# Mutating a minibinder against a putative pre-16S rRNA nuclease

The target is a bacterial putative pre-16S rRNA nuclease.

Target sequence: MAKIIGLDLGSKTCGIAISDALQMIARALTTVRFESDDYEACLQEVLKILQEQKVKEVVLGLPKHMNGDIGVRGQISIDFSKMLEEHGIQVKLWDERLTTVSAERLLIQGDVSRKKRKKIIDQMAAVQILQSYLDHKGGGF

Starting binder sequence: QRYRRFSREDRRDLFGIMLFAQFIIEEKDEDSKEFDLRLLRKLLRKRGVPESAFRKIRRAIREGDAEALTEAFAEIL

Predicted starting complex, target first:
């Protein structure tokens, strides 16, 4: 199977995760940094990584408000998905609300401090997005 | 080994542990890393993961080897 890349697109950074060749486990790959809101620069860096890793399928996090509405961040992600698709990349937009609950409860059980839990969830967002997608494909939660 | 297969619920717990382990590999402060390895060990033991599996995970983290880390977790799953 081909590897899949997961993206957590922010205004100054894009977190990148990658799957194994069997599409079972996501891991952190790198973080792209760019000038605030310069999504063309972000795109060029992401395309370079996709070519290097020989990946044509991307899972892109789609932030939504809790009521399900797509806000400004969500629209930016949708627009970025179209930019990627223009370069022949298959993009799956993935609802970010689906990814975090189980991990936080486990970290609480492990006595990981609240500050560190927030840090983990924020820094590993791309991994969480990609892993949630992979688990959904493999039979769901 | 007889403990490498987990239920679907236990697999979801191991995802959270894997996420924590990946965070630890990226920590820059060695004292924080070593402290968090002790917490990671506790989480793994609570799920019945053998000490030998933890030692493989710890080695991967200390060496900064993300692929070895995922392989060690794959052996548990």
């Amino acid at each position: 199977m081909a590897k899949i890349i997961g993206l957590d697109l922010g205004s100054k950074t894009c977190g990148i995760a990658i799957s194994d060749a069997l599409q079972m486990i996501a891991r952190a790959l790198t973080t792209v940094r760019f000038e605030s809101d310069d999504y063309e620069a972000c795109l060029q860096e992401v395309l370079k990584i996709l070519q290097e890793q020989k990946v044509k399928e991307v899972v892109l996090g789609l932030p939504k408000h809790m009521n399900g509405d797509i806000g400004v961040r969500g629209q930016i992600s949708i627009d970025f998905s179209k930019m990627l698709e223009e370069h022949g990349i298959q993009v799956k937009l993935w609802d970010e609300r689906l990814t975090t609950v189980s991990a936080e409860r486990l970290l609480i059980q492990g006595d990981v401090s609240r500050k560190k839990r927030k840090k983990i969830i924020d820094q590993m967002a791309a991994v969480q997005i990609l892993q949630s997608y992979l688990d959904h494909k493999g039979g769901g939660f | 080994q007889r403990y490498r297969r987990f239920s679907r619920e236990d697999r979801r717990d191991l995802f959270g542990i894997m996420l924590f382990a990946q965070f630890i590999i990226e920590e820059k402060d060695e004292d924080s890393k070593e402290f968090d390895l002790r917490l990671l060990r506790k989480l793994l033991r609570k799920r019945g993961v053998p000490e030998s599996a933890f030692r493989k995970i710890r080695r991967a983290i200390r060496e900064g080897d993300a692929e070895a880390l995922t392989e060690a977790f794959a052996e548990i799953l």

Every structure and binding effect here is computed; none is measured.

## Mutant 1

Q: Is the Phe15→Tyr, Glu27→Pro mutant predicted to be a stronger binder?

A: No, far weaker. In the baseline, binder Phe15 rests against target Gln128 and Gln131, and Glu27 forms a salt bridge with target Lys116. The mutant cannot be placed reliably. Proline removes a charge and constrains the loop, but either mutation could be responsible.

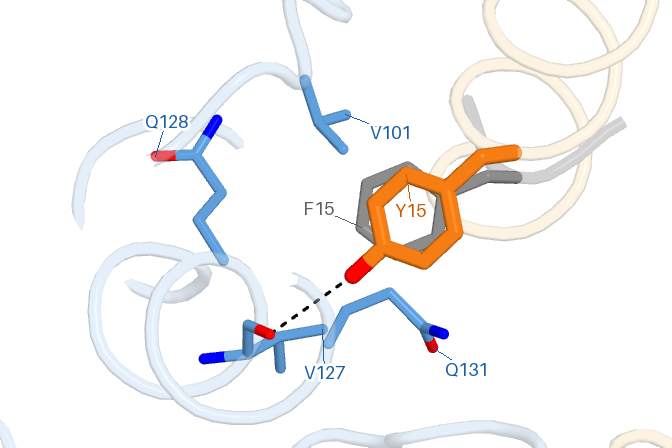
Phe15→Tyr near target Gln128 and Gln131, with the old side chain gray, the new orange and target residues blue. In every panel, a dashed line is a polar contact in that particular model; the text goes by what most predictions agree on, which may be fewer bonds.

## Mutant 2

Q: Consider Leu19→Met. Does it raise, lower or preserve predicted binding?

A: Preserves it. Both side chains contact target Met124, Val127 and Gln128, and methionine trades Ile120 for Ala103. This largely hydrophobic patch seems to accept either. Leu19 stays.

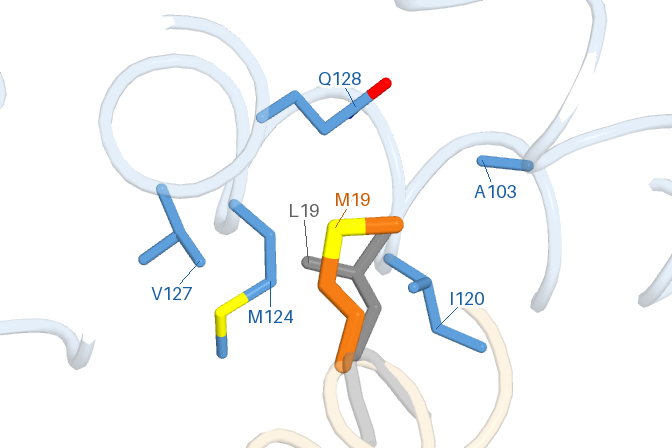
Leu19→Met among target Ala103, Ile120, Met124, Val127 and Gln128.

## Mutant 3

Q: How does Leu19→Gln with Phe23→Met look for binding?

A: Poor; predicted binding deteriorates. Gln19 retains only target Met124 and Val127, while Met23 keeps phenylalanine's partners, Lys116, Lys119 and Ile120. The binder shifts, and its Gln22 loses a hydrogen bond to target Ala26. A polar amide may suit the hydrophobic patch badly, though it is not tested alone.

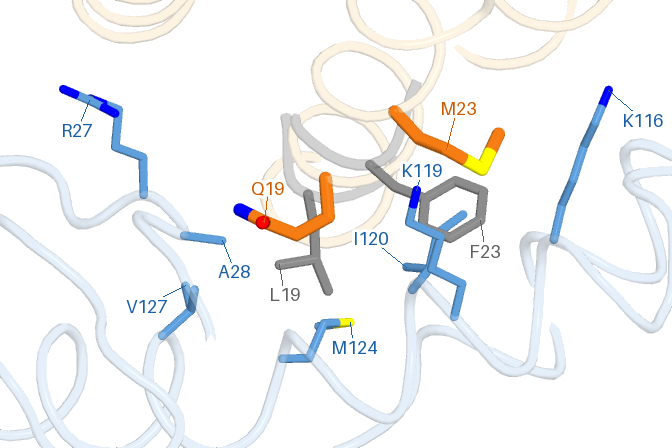
Leu19→Gln and Phe23→Met near target Lys116, Lys119, Ile120, Met124 and Val127.

## Mutant 4

Q: Is predicted binding worse or better with Glu27→Asp?

A: Neither. The shorter acid switches its salt bridge from target Lys116 to Lys119, apparently an even exchange. The baseline keeps Glu27.

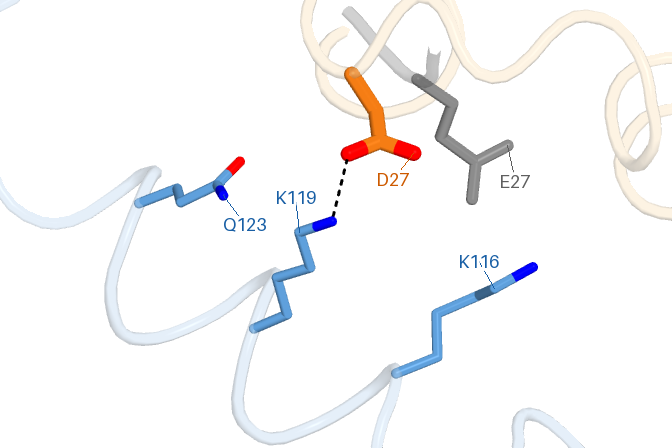
Glu27→Asp beside target Lys116 and Lys119.

## Mutant 5

Q: Do Arg11→Asp, Met18→Tyr, Phe20→Ile and Gln22→Tyr together compromise binding?

A: Yes, severely in the prediction, which finds no dependable arrangement. Binder Arg11 has no steady partner, but Met18 touches target Ile25, Phe20 meets Leu107, Val112 and Ile120, and Gln22 hydrogen-bonds to the backbone of Ala26 and Ala28. Tyrosine probably cannot reproduce those bonds, although no single mutation can be blamed.

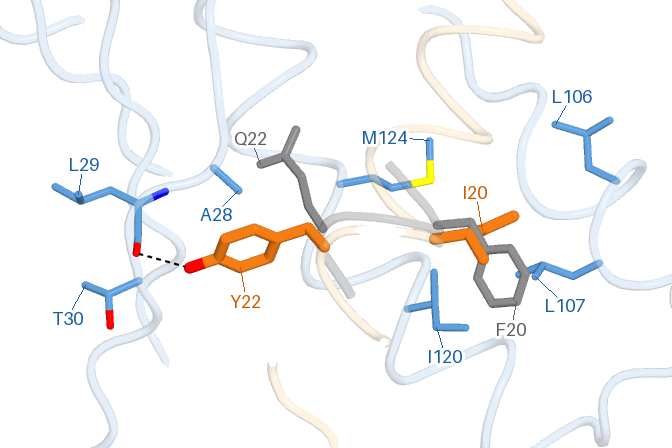
Gln22→Tyr and Phe20→Ile near target Ala28, Leu107, Ile120 and Met124.

## Mutant 6

Q: What is the call on Phe15→Thr with Lys42→Leu: keep, cut or indifferent?

A: Cut; predicted binding worsens, and the binder's placement becomes uncertain. Threonine has less reach toward target Gln128 and Gln131, and leucine cannot replace Lys42's salt bridge to target Asp111. Either could matter.

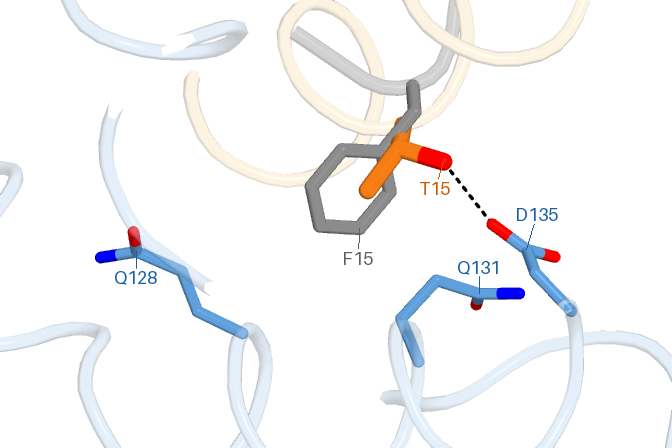
Phe15→Thr near target Gln128, Gln131 and Asp135.

## Mutant 7

Q: Is the Met18→Lys mutant expected to bind more strongly?

A: No, much more weakly, with no trustworthy model of the complex. Binder Met18 lies against target Ile25. A positive charge may be unwelcome beside that hydrophobic residue and nearby target Arg27.

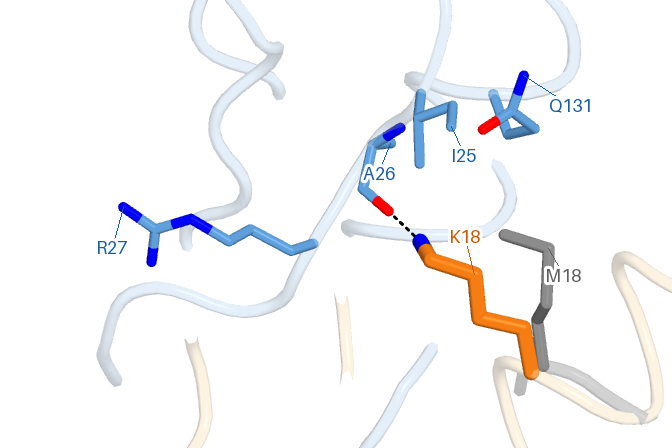
Met18→Lys near target Ile25 and Arg27.

## Mutant 8

Q: Consider Lys42→Arg. Does predicted binding rise, fall or hold?

A: It holds. Arginine keeps the salt bridge to target Asp111, suggesting that either positive side chain serves. Lys42 remains.

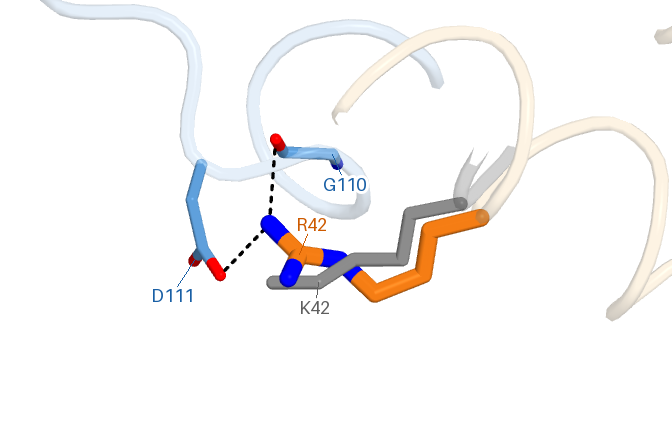
Lys42→Arg beside target Gly110 and Asp111.

## Mutant 9

Q: How does Phe15→Lys look?

A: Promising: predicted binding improves. Lysine gives up target Gln128, still touches Gln131 and adds a salt bridge to Asp135. Its long, charged side chain likely suits this polar surface better than a ring does. This becomes the baseline.

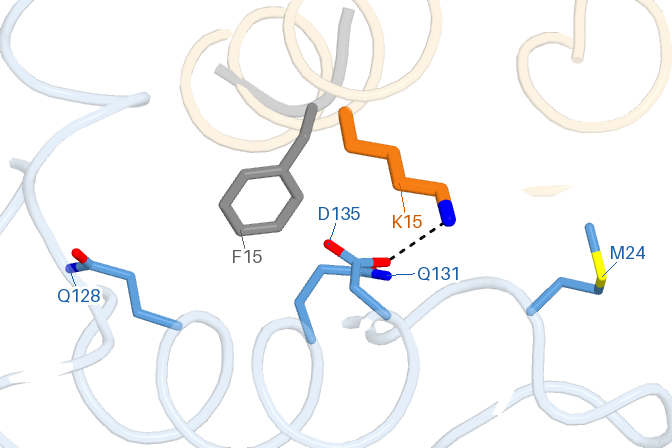
Phe15→Lys near target Gln128, Gln131 and Asp135.

## Mutant 10

Q: Is binding worse or better with Glu26→Met and Thr70→Val?

A: Better, as modelled. Binder Glu26 only grazes target Gln123 and Met124, whereas methionine settles against both. Val70 keeps threonine's contacts with target Ile25 and Arg27. Added hydrophobic packing may explain the gain, though the mutations' shares are unknown. Both carry forward.

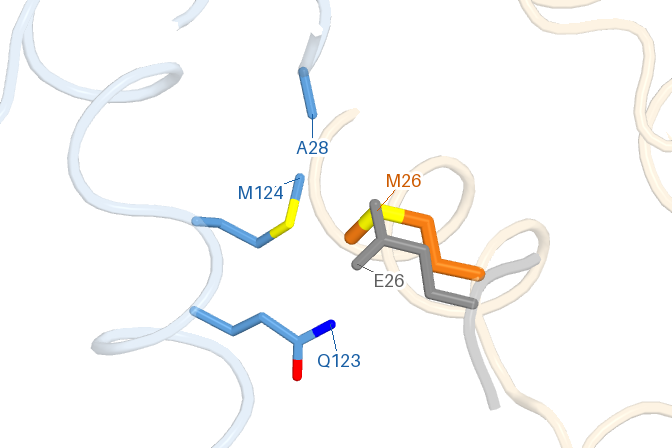
Glu26→Met near target Ala28, Gln123 and Met124.

## Mutant 11

Q: Does Arg11→Trp with Gln22→Asp compromise binding?

A: Yes, in the prediction. Trp11 leans on target Phe141, which arginine only brushes. Asp22 keeps the hydrogen bond to the backbone of target Ala28 but loses the one to Ala26. Aspartate is shorter and lacks glutamine's hydrogen-bond donor, a plausible but unisolated cause.

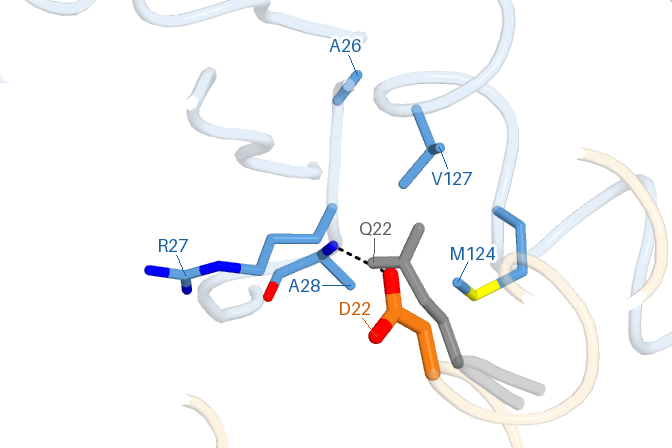
Gln22→Asp beside target Ala26, Arg27 and Ala28.

## Mutant 12

Q: Keep, cut or indifferent on Phe23→Ile, Arg47→Asn, Val70→Ile and Leu77→Glu?

A: Cut; predicted binding falls sharply, leaving no credible placement. Binder Phe23 spans target Lys116, Lys119, Ile120, Gln123 and Met124, which isoleucine may be too compact to cover. Also altered are Val70 against target Ile25 and Arg27, Leu77 against Phe141, and Arg47 near Arg105, so the cause is unresolved.

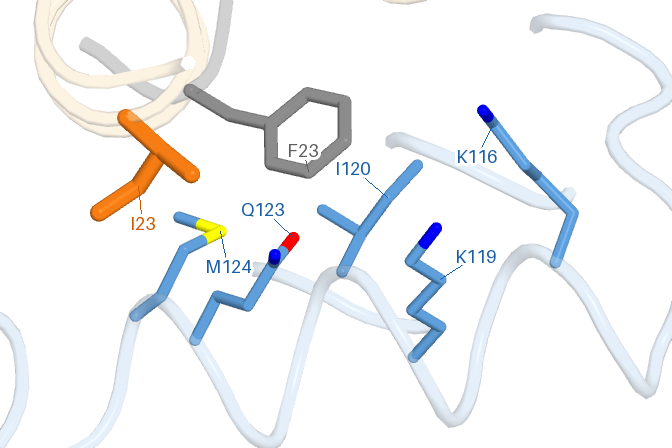
Phe23→Ile near target Lys116, Lys119, Ile120, Gln123 and Met124.

## Mutant 13

Q: Is the Glu9→Arg, Leu39→Ile mutant predicted to bind more strongly?

A: Yes. Ile39 keeps target Gly110 and adds Val112, and binder Lys46 gains contact with target Gln109. Arg9, replacing a residue with no steady partner, sits near like-charged target Arg105, which does not explain an improvement. Closer packing may help. Both mutations join the baseline.

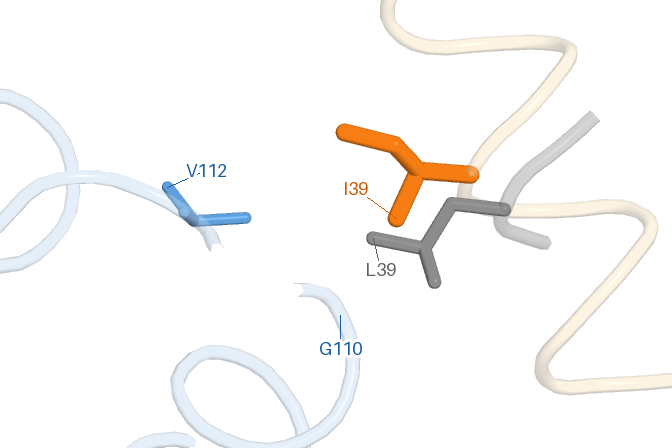
Leu39→Ile beside target Gly110 and Val112.

## Mutant 14

Q: Consider Phe23→Tyr. Does it raise, lower or preserve predicted binding?

A: Preserves it. Either ring covers target Ile120, Gln123 and Met124, with tyrosine touching Lys116 instead of Lys119. The hydroxyl seems to add little, and the baseline is unchanged.

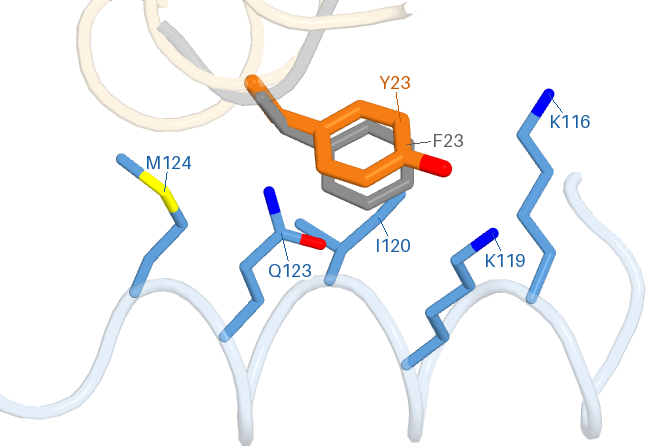
Phe23→Tyr among target Lys116, Lys119, Ile120, Gln123 and Met124.

## Mutant 15

Q: How do Gly16→Ala, Met18→Ser, Phe23→Tyr and Leu40→Val look together?

A: Promising: modelled binding improves, and all four are kept. Ala16 meets target Leu106, which glycine scarcely reaches, and may also steady the binder's helix. Small, uncharged Ser18 largely releases target Ile25, while binder Leu77 moves against Met24 and Ile25. Tyr23 covers target Ile120, Gln123 and Met124, and position 40 still has no steady contact. Since Tyr23 alone is neutral, the gain probably involves the others.

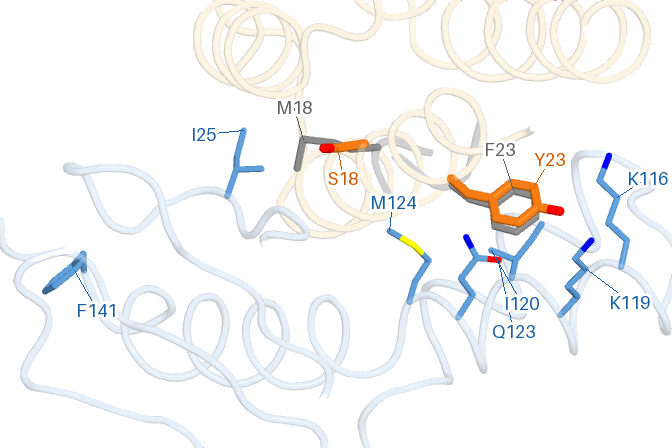
Phe23→Tyr and Met18→Ser near target Ile25, Ile120, Gln123, Met124 and Phe141.

## Mutant 16

Q: Is predicted binding worse or better with Arg12→His, Ala16→Phe, Leu19→Arg and Glu67→Phe?

A: Far worse, and the binder shifts. Phe16 spreads across target Ala103, Leu106, Met124 and Gln128. Arg19 leaves the hydrophobic patch for target Gln131 and Asp135, both of which binder Lys15 loses. Phe67 swaps a salt bridge with target Arg27 for contact with Met24 and Ile25, and His12 has no steady partner. Bulk and charge may together dislodge the first helix.

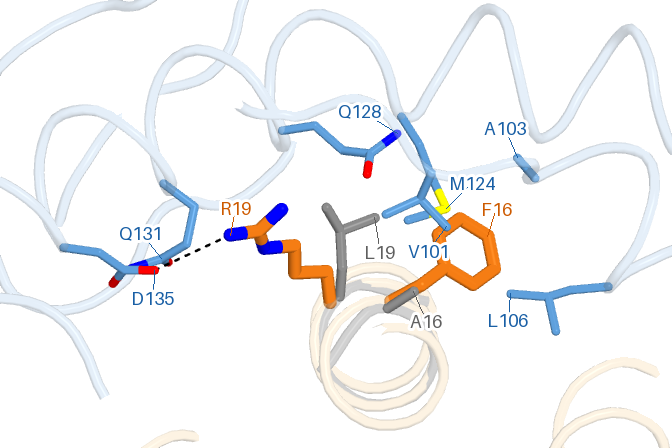
Leu19→Arg and Ala16→Phe near target Leu106, Met124, Gln128 and Asp135, with the old binder overlaid on the new pose.

## Mutant 17

Q: Does Leu19→Met compromise binding on this baseline?

A: No, predicted binding is intact. Methionine keeps target Met124, Val127 and Gln128 and again adds Ala103, without evident benefit. Leu19 stays.

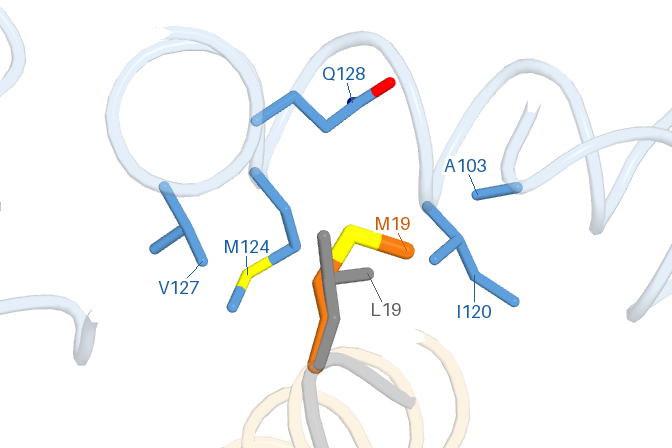
Leu19→Met among target Ala103, Met124, Val127 and Gln128.

## What the predictions favor

The best design is mutant 15, predicted to bind far better than the start. It carries Glu9→Arg, Phe15→Lys, Gly16→Ala, Met18→Ser, Phe23→Tyr, Glu26→Met, Leu39→Ile, Leu40→Val and Thr70→Val.

Final binder sequence: QRYRRFSRRDRRDLKAISLFAQYIIMEKDEDSKEFDLRIVRKLLRKRGVPESAFRKIRRAIREGDAEALVEAFAEIL

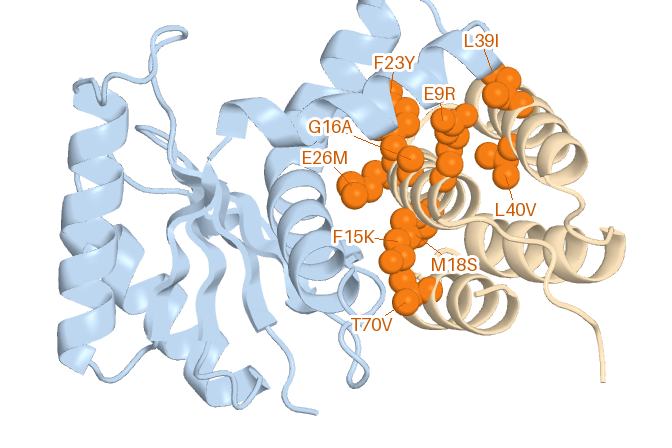
The final complex, with the target pale blue, the binder pale orange and side chains that differ from the start as orange spheres.

The binder's first helix carries most of the interface. The predictions favor leucine or methionine at 19 against target Met124 and Val127, and phenylalanine or tyrosine at 23 over Ile120. The best design also keeps Phe20 against target Leu107 and Gln22 bonded to the backbone of Ala26 and Ala28. Ala16, Met26, Ile39 and Val70 supply packing, though each arrives alongside other mutations.

Around this core, the models favor complementary charges: lysine at 15 for target Asp135, lysine or arginine at 42 for Asp111, and an acid at 27 for Lys116 or Lys119.

The clearest thing to avoid is lysine at 18. On evidence from combined mutations only, the predictions also disfavor polar or charged residues at 19, bulk at 16, isoleucine at 20 or 23, proline at 27 and replacing Gln22.